Interviewer: The target is the pre-rRNA-processing protein TSR2 homolog from Plagiorchiida.

Target sequence: MQGPLPLYTEYASKVLHSWTSLRICMNEGSGGPNTLQKVNTLIEQMHTVACRLKDEEKLADFLEDYLDLELNMICEDDSIPEVAKLLMDGAHLVRDNRLSELRMKMDSLPSPCDLNKCQSQSNVIEFEGDAEDSQSSESGTEEGHDVEMNE

Starting binder: PNEYRIYYNFFRTLRKDAGSWKNEPHGKEREELYSRIAELFEKGDPESRAEAMRLIDQLFDLVNQ

The predicted pose of the binder on its target:
Amino acid sequence: MQGPLPLYTEYASKVLHSWTSLRICMNEGSGGPNTLQKVNTLIEQMHTVACRLKDEEKLADFLEDYLDLELNMICEDDSIPEVAKLLMDGAHLVRDNRLSELRMKMDSLPSPCDLNKCQSQSNVIEFEGDAEDSQSSESGTEEGHDVEMNE
Amino acid sequence: PNEYRIYYNFFRTLRKDAGSWKNEPHGKEREELYSRIAELFEKGDPESRAEAMRLIDQLFDLVNQ
């Protein structure tokens, strides 16, 4: 059993892959050629980000800015605070060495594959996939250089 | 590297508070650090980026006090 950081990264990966706005970014390539790299960077560094920001509200701001700046996604629903809370709660469990609780929390997260594999056969047509998620930007072709960060 | 992208986004998150720190502890120092960080990111060369990241850590130390 290694340290708690690989477990946190696995948890953060599950949280972020379940996040509809981020899944849209990945499916559309909205951050340009480096979209998946930008998502992987966010996952790999999430523990550091949570620890430096310390505050759920600042983490929510960070996530909002990351989607907007790096992935060209303006998230207009209320999911950002929920994702920030999940990620911060996980960081607190790691800080307190409560790894069994983190694993239980991770195992209770919904699986994204339910959304992708479900051909709607006879099933729930519960039409509410959350009416608030509507806009996603289709940014045009963006190079993955981000050279503007060099100004 | 990947760390730079995260630090640039730290800078963006901190920007929302820039200009409003004058009533906070160390408010003048926070504003001065932020201004230097912005200048360094505008230069963008590898040495300026490394210094900006170091100054961001200093700014977090002040903010989190």
């Amino acid at each position: 059993m290694q340290g708690p950081l690989p477990l946190y990264t696995e948890y953060a990966s599950k949280v972020l892959h379940s996040w509809t706005s981020l899944r849209i970014c990945m499916n559309e390539g909205s951050g340009g050629p480096n979209t998946l790299q930008k998502v992987n960077t966010l996952i790999e560094q999430m523990h550091t980000v949570a620890c430096r920001l310390k505050d759920e509200e600042k983490l929510a701001d960070f996530l909002e800015d990351y989607l907007d700046l790096e992935l060209n996604m303006i998230c207009e629903d209320d999911s950002i605070p929920e994702v920030a809370k999940l990620l911060m709660d996980g960081a607190h469990l790691v800080r307190d060495n409560r790894l069994s609780e983190l694993r239980m929390k991770m195992d209770s997260l919904p699986s994204p594959c339910d959304l992708n594999k479900c051909q709607s056969q006879s099933n729930v047509i519960e039409f509410e996939g959350d009416a608030e998620d509507s806009q996603s930007s289709e940014s045009g072709t963006e190079e993955g250089h981000d050279v503007e960060m060099n100004e | 590297p990947n760390e730079y992208r995260i630090y640039y986004n730290f800078f963006r998150t901190l920007r929302k508070d820039a200009g409003s720190w004058k009533n906070e502890p160390h408010g003048k120092e926070r504003e001065e650090l932020y201004s230097r960080i912005a200048e360094l990111f505008e230069k963008g060369d590898p040495e300026s980026r490394a210094e900006a990241m170091r100054l961001i850590d200093q700014l977090f130390d002040l903010v989190n006090q």

Designer: Every structure and binding outcome here comes from a model, and none is measured.

Interviewer: The first step combines I6→F, F60→M and D61→Q. Is that a better binder than the starting design?

Designer: No, it is predicted to be far poorer, and it finds no reliable pose. The binder's I6 originally sits against target T41, Q45, V49 and F62, while its F60 and D61 meet target R52. Crowding at position 6 or a lost salt bridge at 61 could each hurt. The start remains the incumbent.

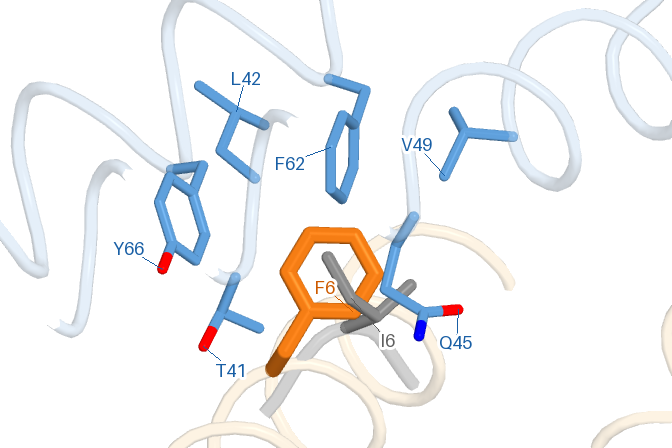
I6→F near target T41, Q45, V49 and F62, with the old side chain gray, the new one orange and target residues blue. These views use one predicted model apiece and draw its polar contacts as dashes; the description keeps to bonds found in a majority of the models.

Interviewer: What do Y8→G, F10→D and K16→P do to affinity?

Designer: They lower it sharply in the prediction, leaving no dependable pose. In the incumbent, Y8 touches target L69, F10 nestles among target V49, R52, L53 and F62, and K16 pairs with target D61 and D65. Glycine and proline may also destabilize the binder's first helix, which carries all these positions.

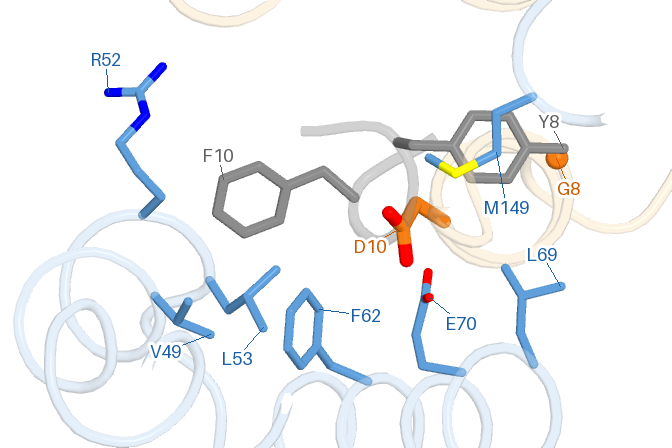
F10→D and Y8→G laid onto the earlier pose, near target V49, L53, F62 and L69.

Interviewer: With I6→H, F10→E and D17→E, is binding expected to hold, rise or fall?

Designer: It is likely to fall a long way, and the placement is uncertain. Polar side chains replace the binder's I6 and F10 against a largely greasy patch, which probably matters more than lengthening the acid that pairs with target K58.

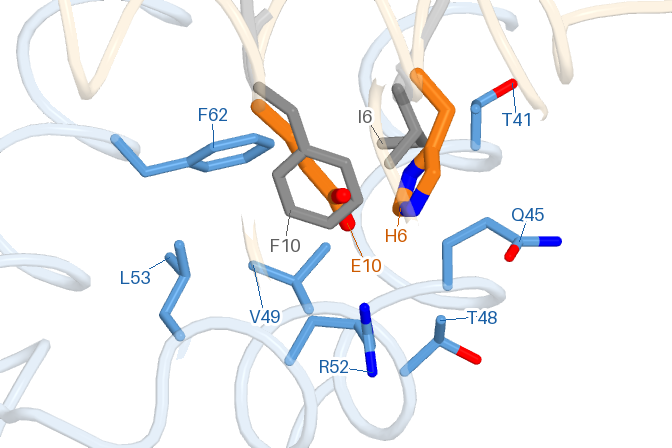
I6→H and F10→E laid onto the earlier pose, near target Q45, V49, L53 and F62.

Interviewer: Are N9→K, R12→F and E42→K an upgrade or a downgrade?

Designer: A predicted downgrade, with no trustworthy pose. The incumbent's N9 hydrogen-bonds to target E70 beside F62 and Y66, its R12 leans on target L69, and its E42 has no steady partner. The blame can't be divided among the edits.

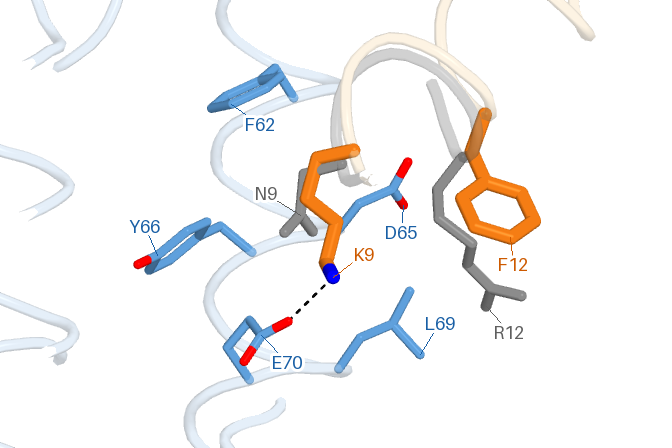
N9→K and R12→F near target F62, Y66, L69 and E70.

Interviewer: Is D57→L worth it?

Designer: Probably not; binding is predicted to fall, and the pose becomes unreliable. D57, on the binder's third helix, holds target R52 through a salt bridge and a backbone hydrogen bond. Leucine cannot supply the charge, which suggests that pairing matters.

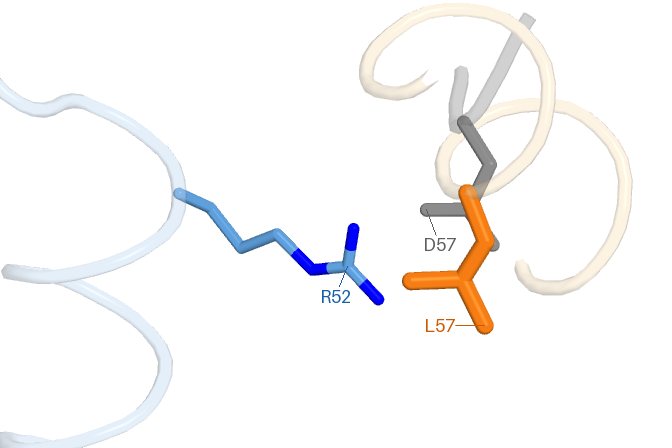
D57→L beside target R52.

Interviewer: Do N9→I, F10→K and D57→Q make a better binder than the incumbent?

Designer: No, a much poorer one by prediction, without a convincing pose. They remove the side chains that bond to target E70 and form a salt bridge with target R52, and put a charge where the binder's F10 fills the hydrophobic patch. Any of these could contribute.

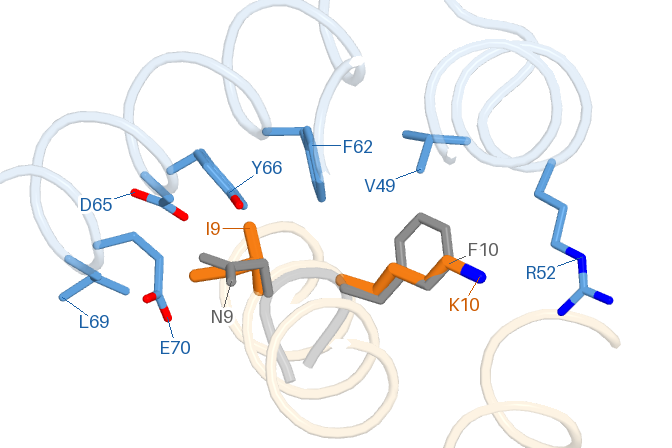
N9→I and F10→K near target V49, R52, F62 and E70.

Interviewer: What does N64→E do to affinity?

Designer: It lowers the modelled affinity. The binder's N64 hydrogen-bonds to the backbone of target R52 and rests against K54, whereas glutamate hardly reaches either. The binder's D57 and D61 also lose bonds to that arginine. An amide can donate a hydrogen bond and a carboxylate cannot, which may be the difference.

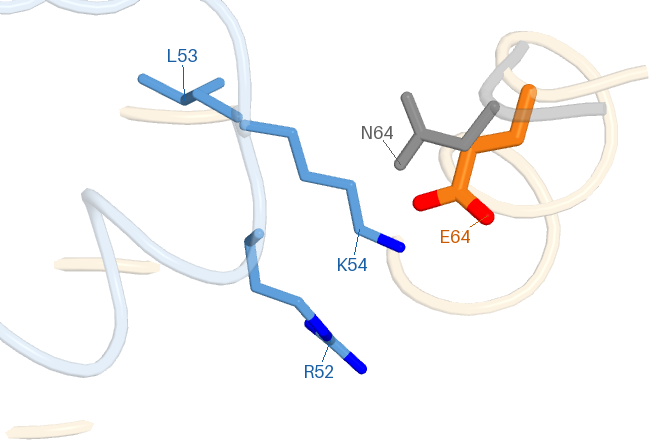
N64→E near target R52, L53 and K54.

Interviewer: Should N9→Y keep, gain or lose binding?

Designer: It is predicted to gain a great deal, and it becomes the incumbent. Tyrosine keeps asparagine's contacts with target F62, Y66 and E70, hydrogen bond included, and also reaches D65 and L69. The ring presumably covers more surface while still offering a polar group. The binder's R12 gains a salt bridge to target D65, though a few contacts elsewhere slip, including binder I6 against target V49.

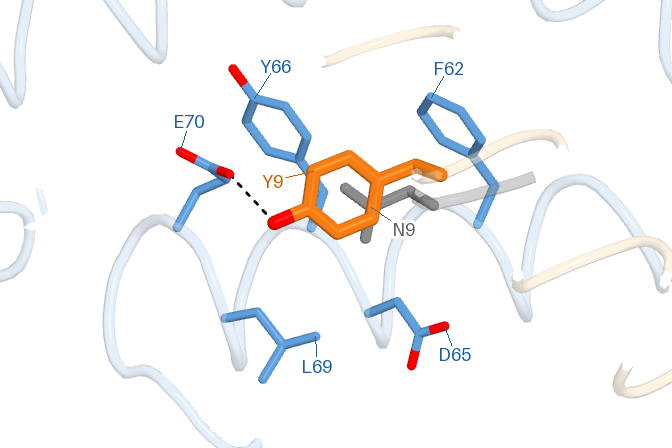
N9→Y among target F62, D65, Y66, L69 and E70.

Interviewer: On that background, are F10→M, K16→R and E47→A an upgrade or a downgrade?

Designer: An upgrade in the model, so all are carried forward. Methionine touches the same target residues as phenylalanine: V49, R52, L53 and F62. The salt bridge from binder position 16 moves from target D65 to D61, and position 47 has no steady contact before or after. The binder's I6 and T13 gain contacts with target Y66 and F62, respectively. The helix may sit more snugly, but no single edit can take the credit.

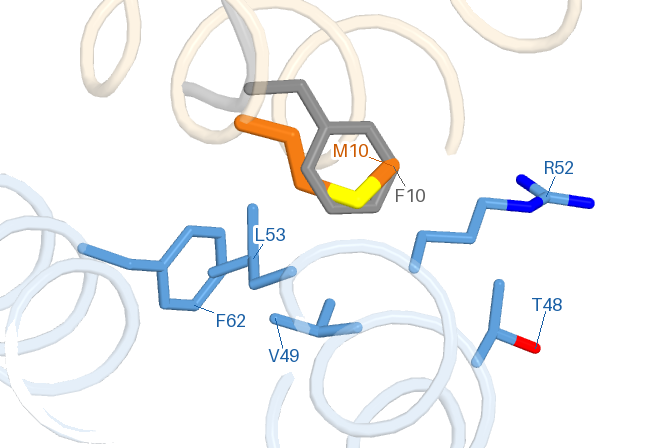
F10→M among target V49, R52, L53 and F62.

Interviewer: Are I6→L, M10→A and R12→Q worth making?

Designer: Probably not, as weaker binding is expected. Leucine loses touch with target T41, alanine only grazes the patch that methionine fills, and glutamine gives up the salt bridge to target D65. Each position contributes less contact than in the incumbent.

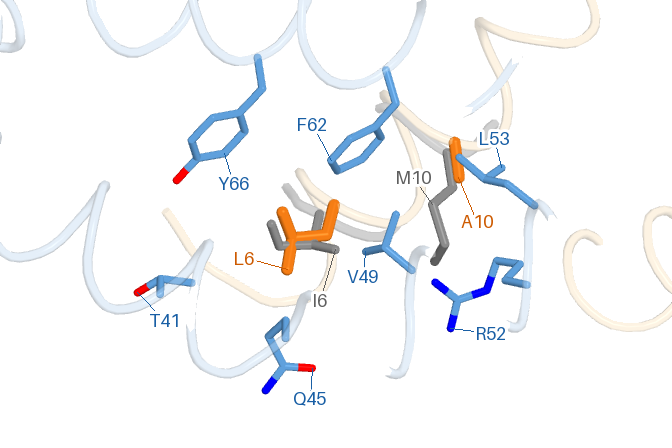
I6→L and M10→A near target T41, V49, L53 and F62.

Interviewer: Is the variant with I6→F, Y7→E and F60→E a better binder?

Designer: No, it is predicted to be far worse, and no pose is credible. The binder's Y7 has no steady partner here, but its I6 fits against target T41, Q45, F62 and Y66, and its F60 covers target R52 and L53. Extra bulk at 6 and a charge at 60 are both suspects.

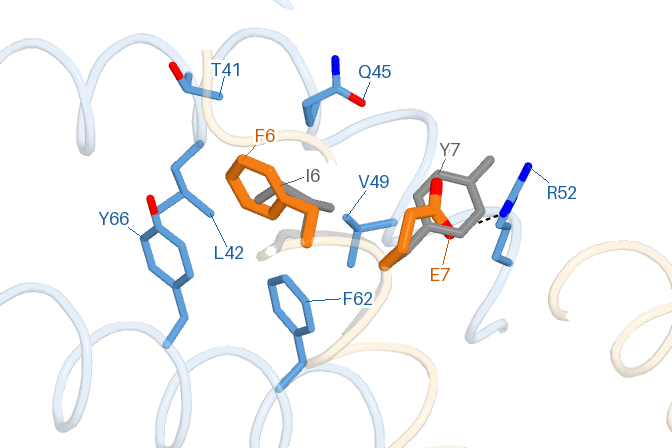
I6→F and Y7→E near target T41, Q45, R52 and F62.

Interviewer: What does F60→L alone do to affinity?

Designer: It reduces it, according to the model. Leucine still meets target R52 but no longer L53, and the binder's M10 loses contact with target R52. New contacts from the binder's R12 and R16 apparently don't compensate. Being hydrophobic seems insufficient here without the ring's reach.

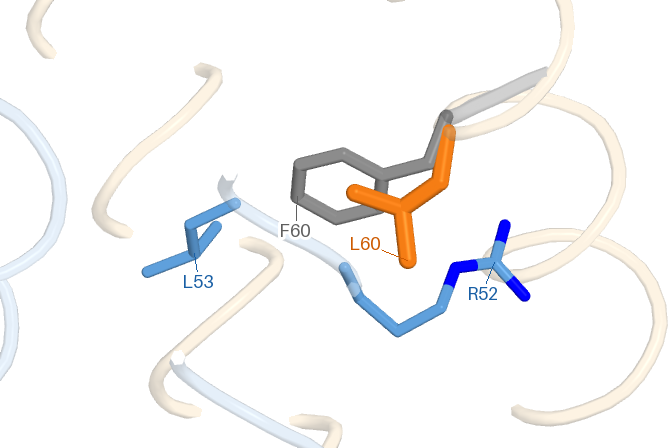
F60→L beside target R52 and L53, with the old binder laid onto the new pose.

Interviewer: Is N64→Q expected to keep, gain or lose binding?

Designer: It is likely to keep it, so the incumbent stays. Glutamine makes the same hydrogen bond to the backbone of target R52 and the same contact with K54. Set beside the similarly sized glutamate, this suggests the amide matters more than the length.

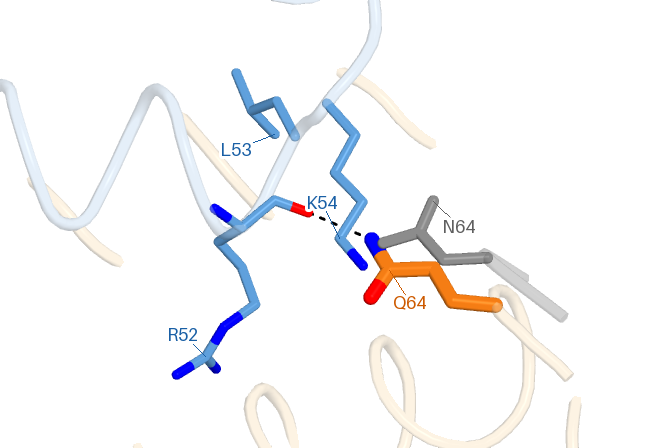
N64→Q near target R52, L53 and K54.

Interviewer: Is F60→S an upgrade or a downgrade?

Designer: A large predicted downgrade. Serine stays against target R52 and adds a hydrogen bond to its backbone, but leaves L53, while the binder's T13 loses target F62. Neither that bond nor new contacts along the first helix seem to replace the ring's nonpolar surface.

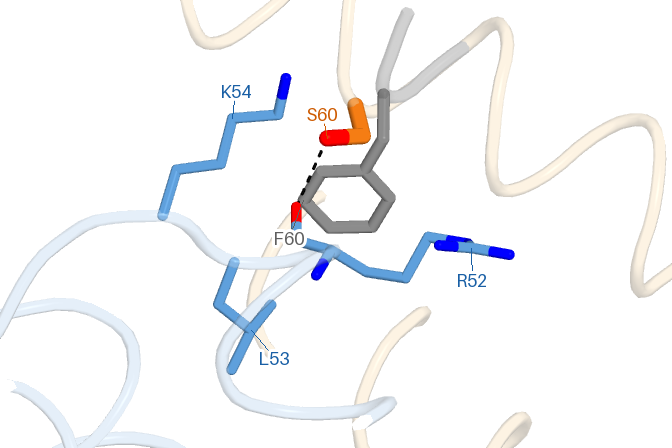
F60→S near target R52, L53 and K54.

Interviewer: And R5→W, is that worth it?

Designer: Probably not; the model expects binding to drop. R5, early in the binder's first helix, forms a salt bridge with target E70. Tryptophan finds no lasting contact, so it appears to surrender a charge pair for nothing.

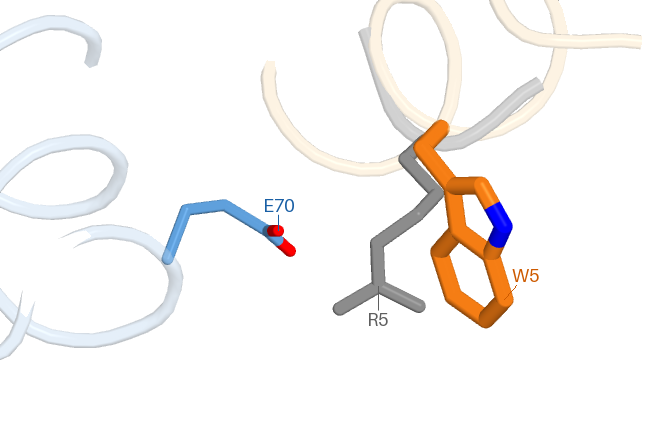
R5→W beside target E70.

Interviewer: Does M10→V give a better binder than the incumbent?

Designer: No, a far poorer one in the prediction. Valine keeps target V49 and F62 but falls short of R52 and L53. The binder's T13 and F60 lose packing too, despite some gains elsewhere. Since phenylalanine and methionine both span this patch, reach is the likely requirement.

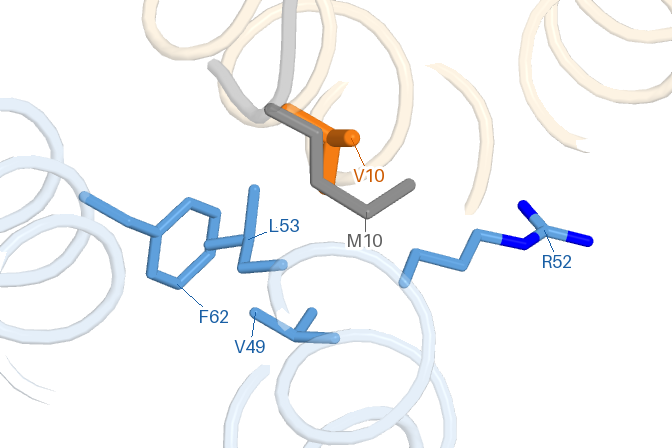
M10→V among target V49, R52, L53 and F62.

Interviewer: What does E42→R do to affinity?

Designer: It raises the predicted affinity, making this the new incumbent. Position 42, on the binder's second helix, goes from no steady contact to a backbone hydrogen bond with N150 in the target's C-terminal tail. The pose shifts: the binder's Y4 and R5 meet target M149, and its Y8 bonds to the backbone of target V147. Reversing the charge may suit that acidic tail, but a backbone bond doesn't explain a preference for arginine, and the earlier lysine came with other edits, so it settles nothing.

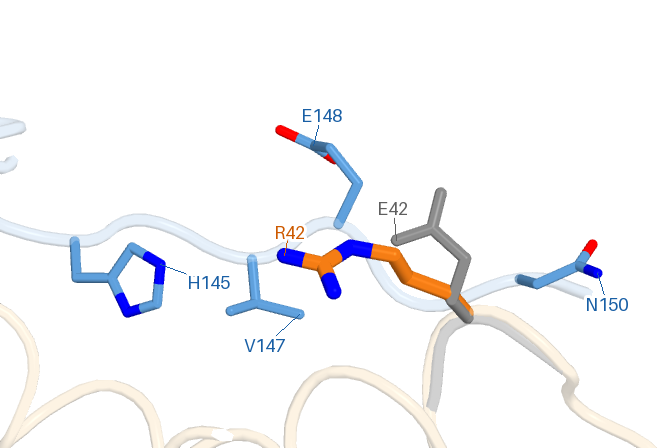
E42→R near target H145, V147, E148 and N150, with the old binder laid onto the new pose.

Interviewer: With Y4→M, R15→H and F60→D, should binding hold, rise or fall?

Designer: It is expected to fall steeply, with no secure pose. In the incumbent, Y4 lies against target M149, R15 pairs with target D65, and F60 rests on target L53. Losing that ring fits the earlier results at 60, though the other edits may add to the damage.

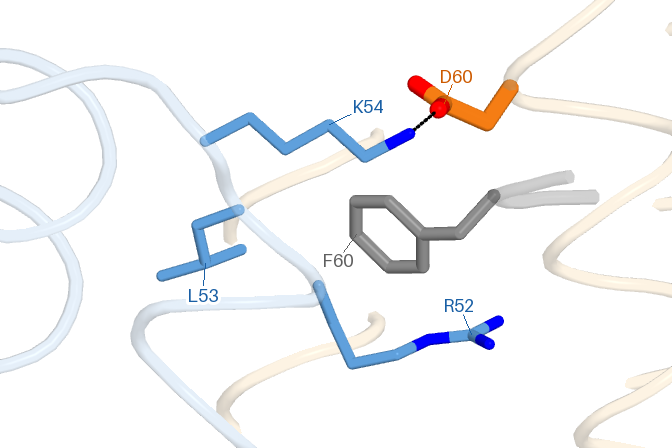
F60→D near target R52, L53 and K54.

Interviewer: Is F60→W an upgrade or a downgrade?

Designer: A large downgrade, as modelled. Tryptophan keeps target L53 and adds R52, so its own contacts don't explain the result. Elsewhere, the binder's R12, T13 and A38 lose target D146, L53 and V147, respectively. The larger ring may nudge the binder out of its fit.

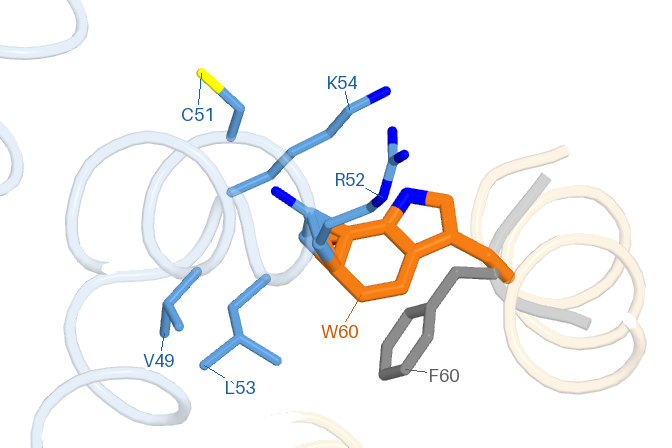
F60→W near target V49, R52, L53 and K54.

Interviewer: Which design comes out best overall?

Designer: The one carrying N9→Y, F10→M, K16→R, E42→R and E47→A. It is predicted to bind far better than the start, with a confidently modelled interface.

Its sequence: PNEYRIYYYMFRTLRRDAGSWKNEPHGKEREELYSRIAELFRKGDPASRAEAMRLIDQLFDLVNQ

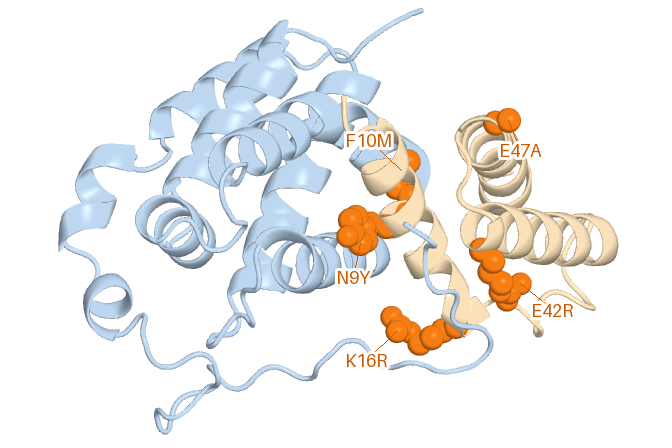
The final complex, with the target pale blue, the binder pale orange and side chains that differ from the start as orange spheres.

Interviewer: What does this target want from a binder?

Designer: The predictions favor a first helix that fills the hydrophobic surface around target V49, L53, F62 and Y66. That means tyrosine at binder position 9, combining a ring with a hydrogen bond to target E70, and a long nonpolar side chain such as methionine at 10. Isoleucine at 6 is worth keeping, although its replacements appear only alongside other edits.

Around that core, they favor complementary charges: binder arginines at 5, 12, 15 and 16 facing target E70, D65 and D61, and binder aspartates at 17 and 57 facing target K58 and R52. The third helix does best with phenylalanine at 60 against target L53, and an amide at 64 for the backbone of target R52. Arginine at binder position 42 is favored in a pose where the binder's Y4, Y8 and second helix engage the target's tail, though the reason is less certain.

The predictions argue against short or charged side chains at binder position 10, smaller or larger substitutes for phenylalanine at 60, an acid at 64, and trading the salt bridges at 5 or 57 for hydrophobic bulk.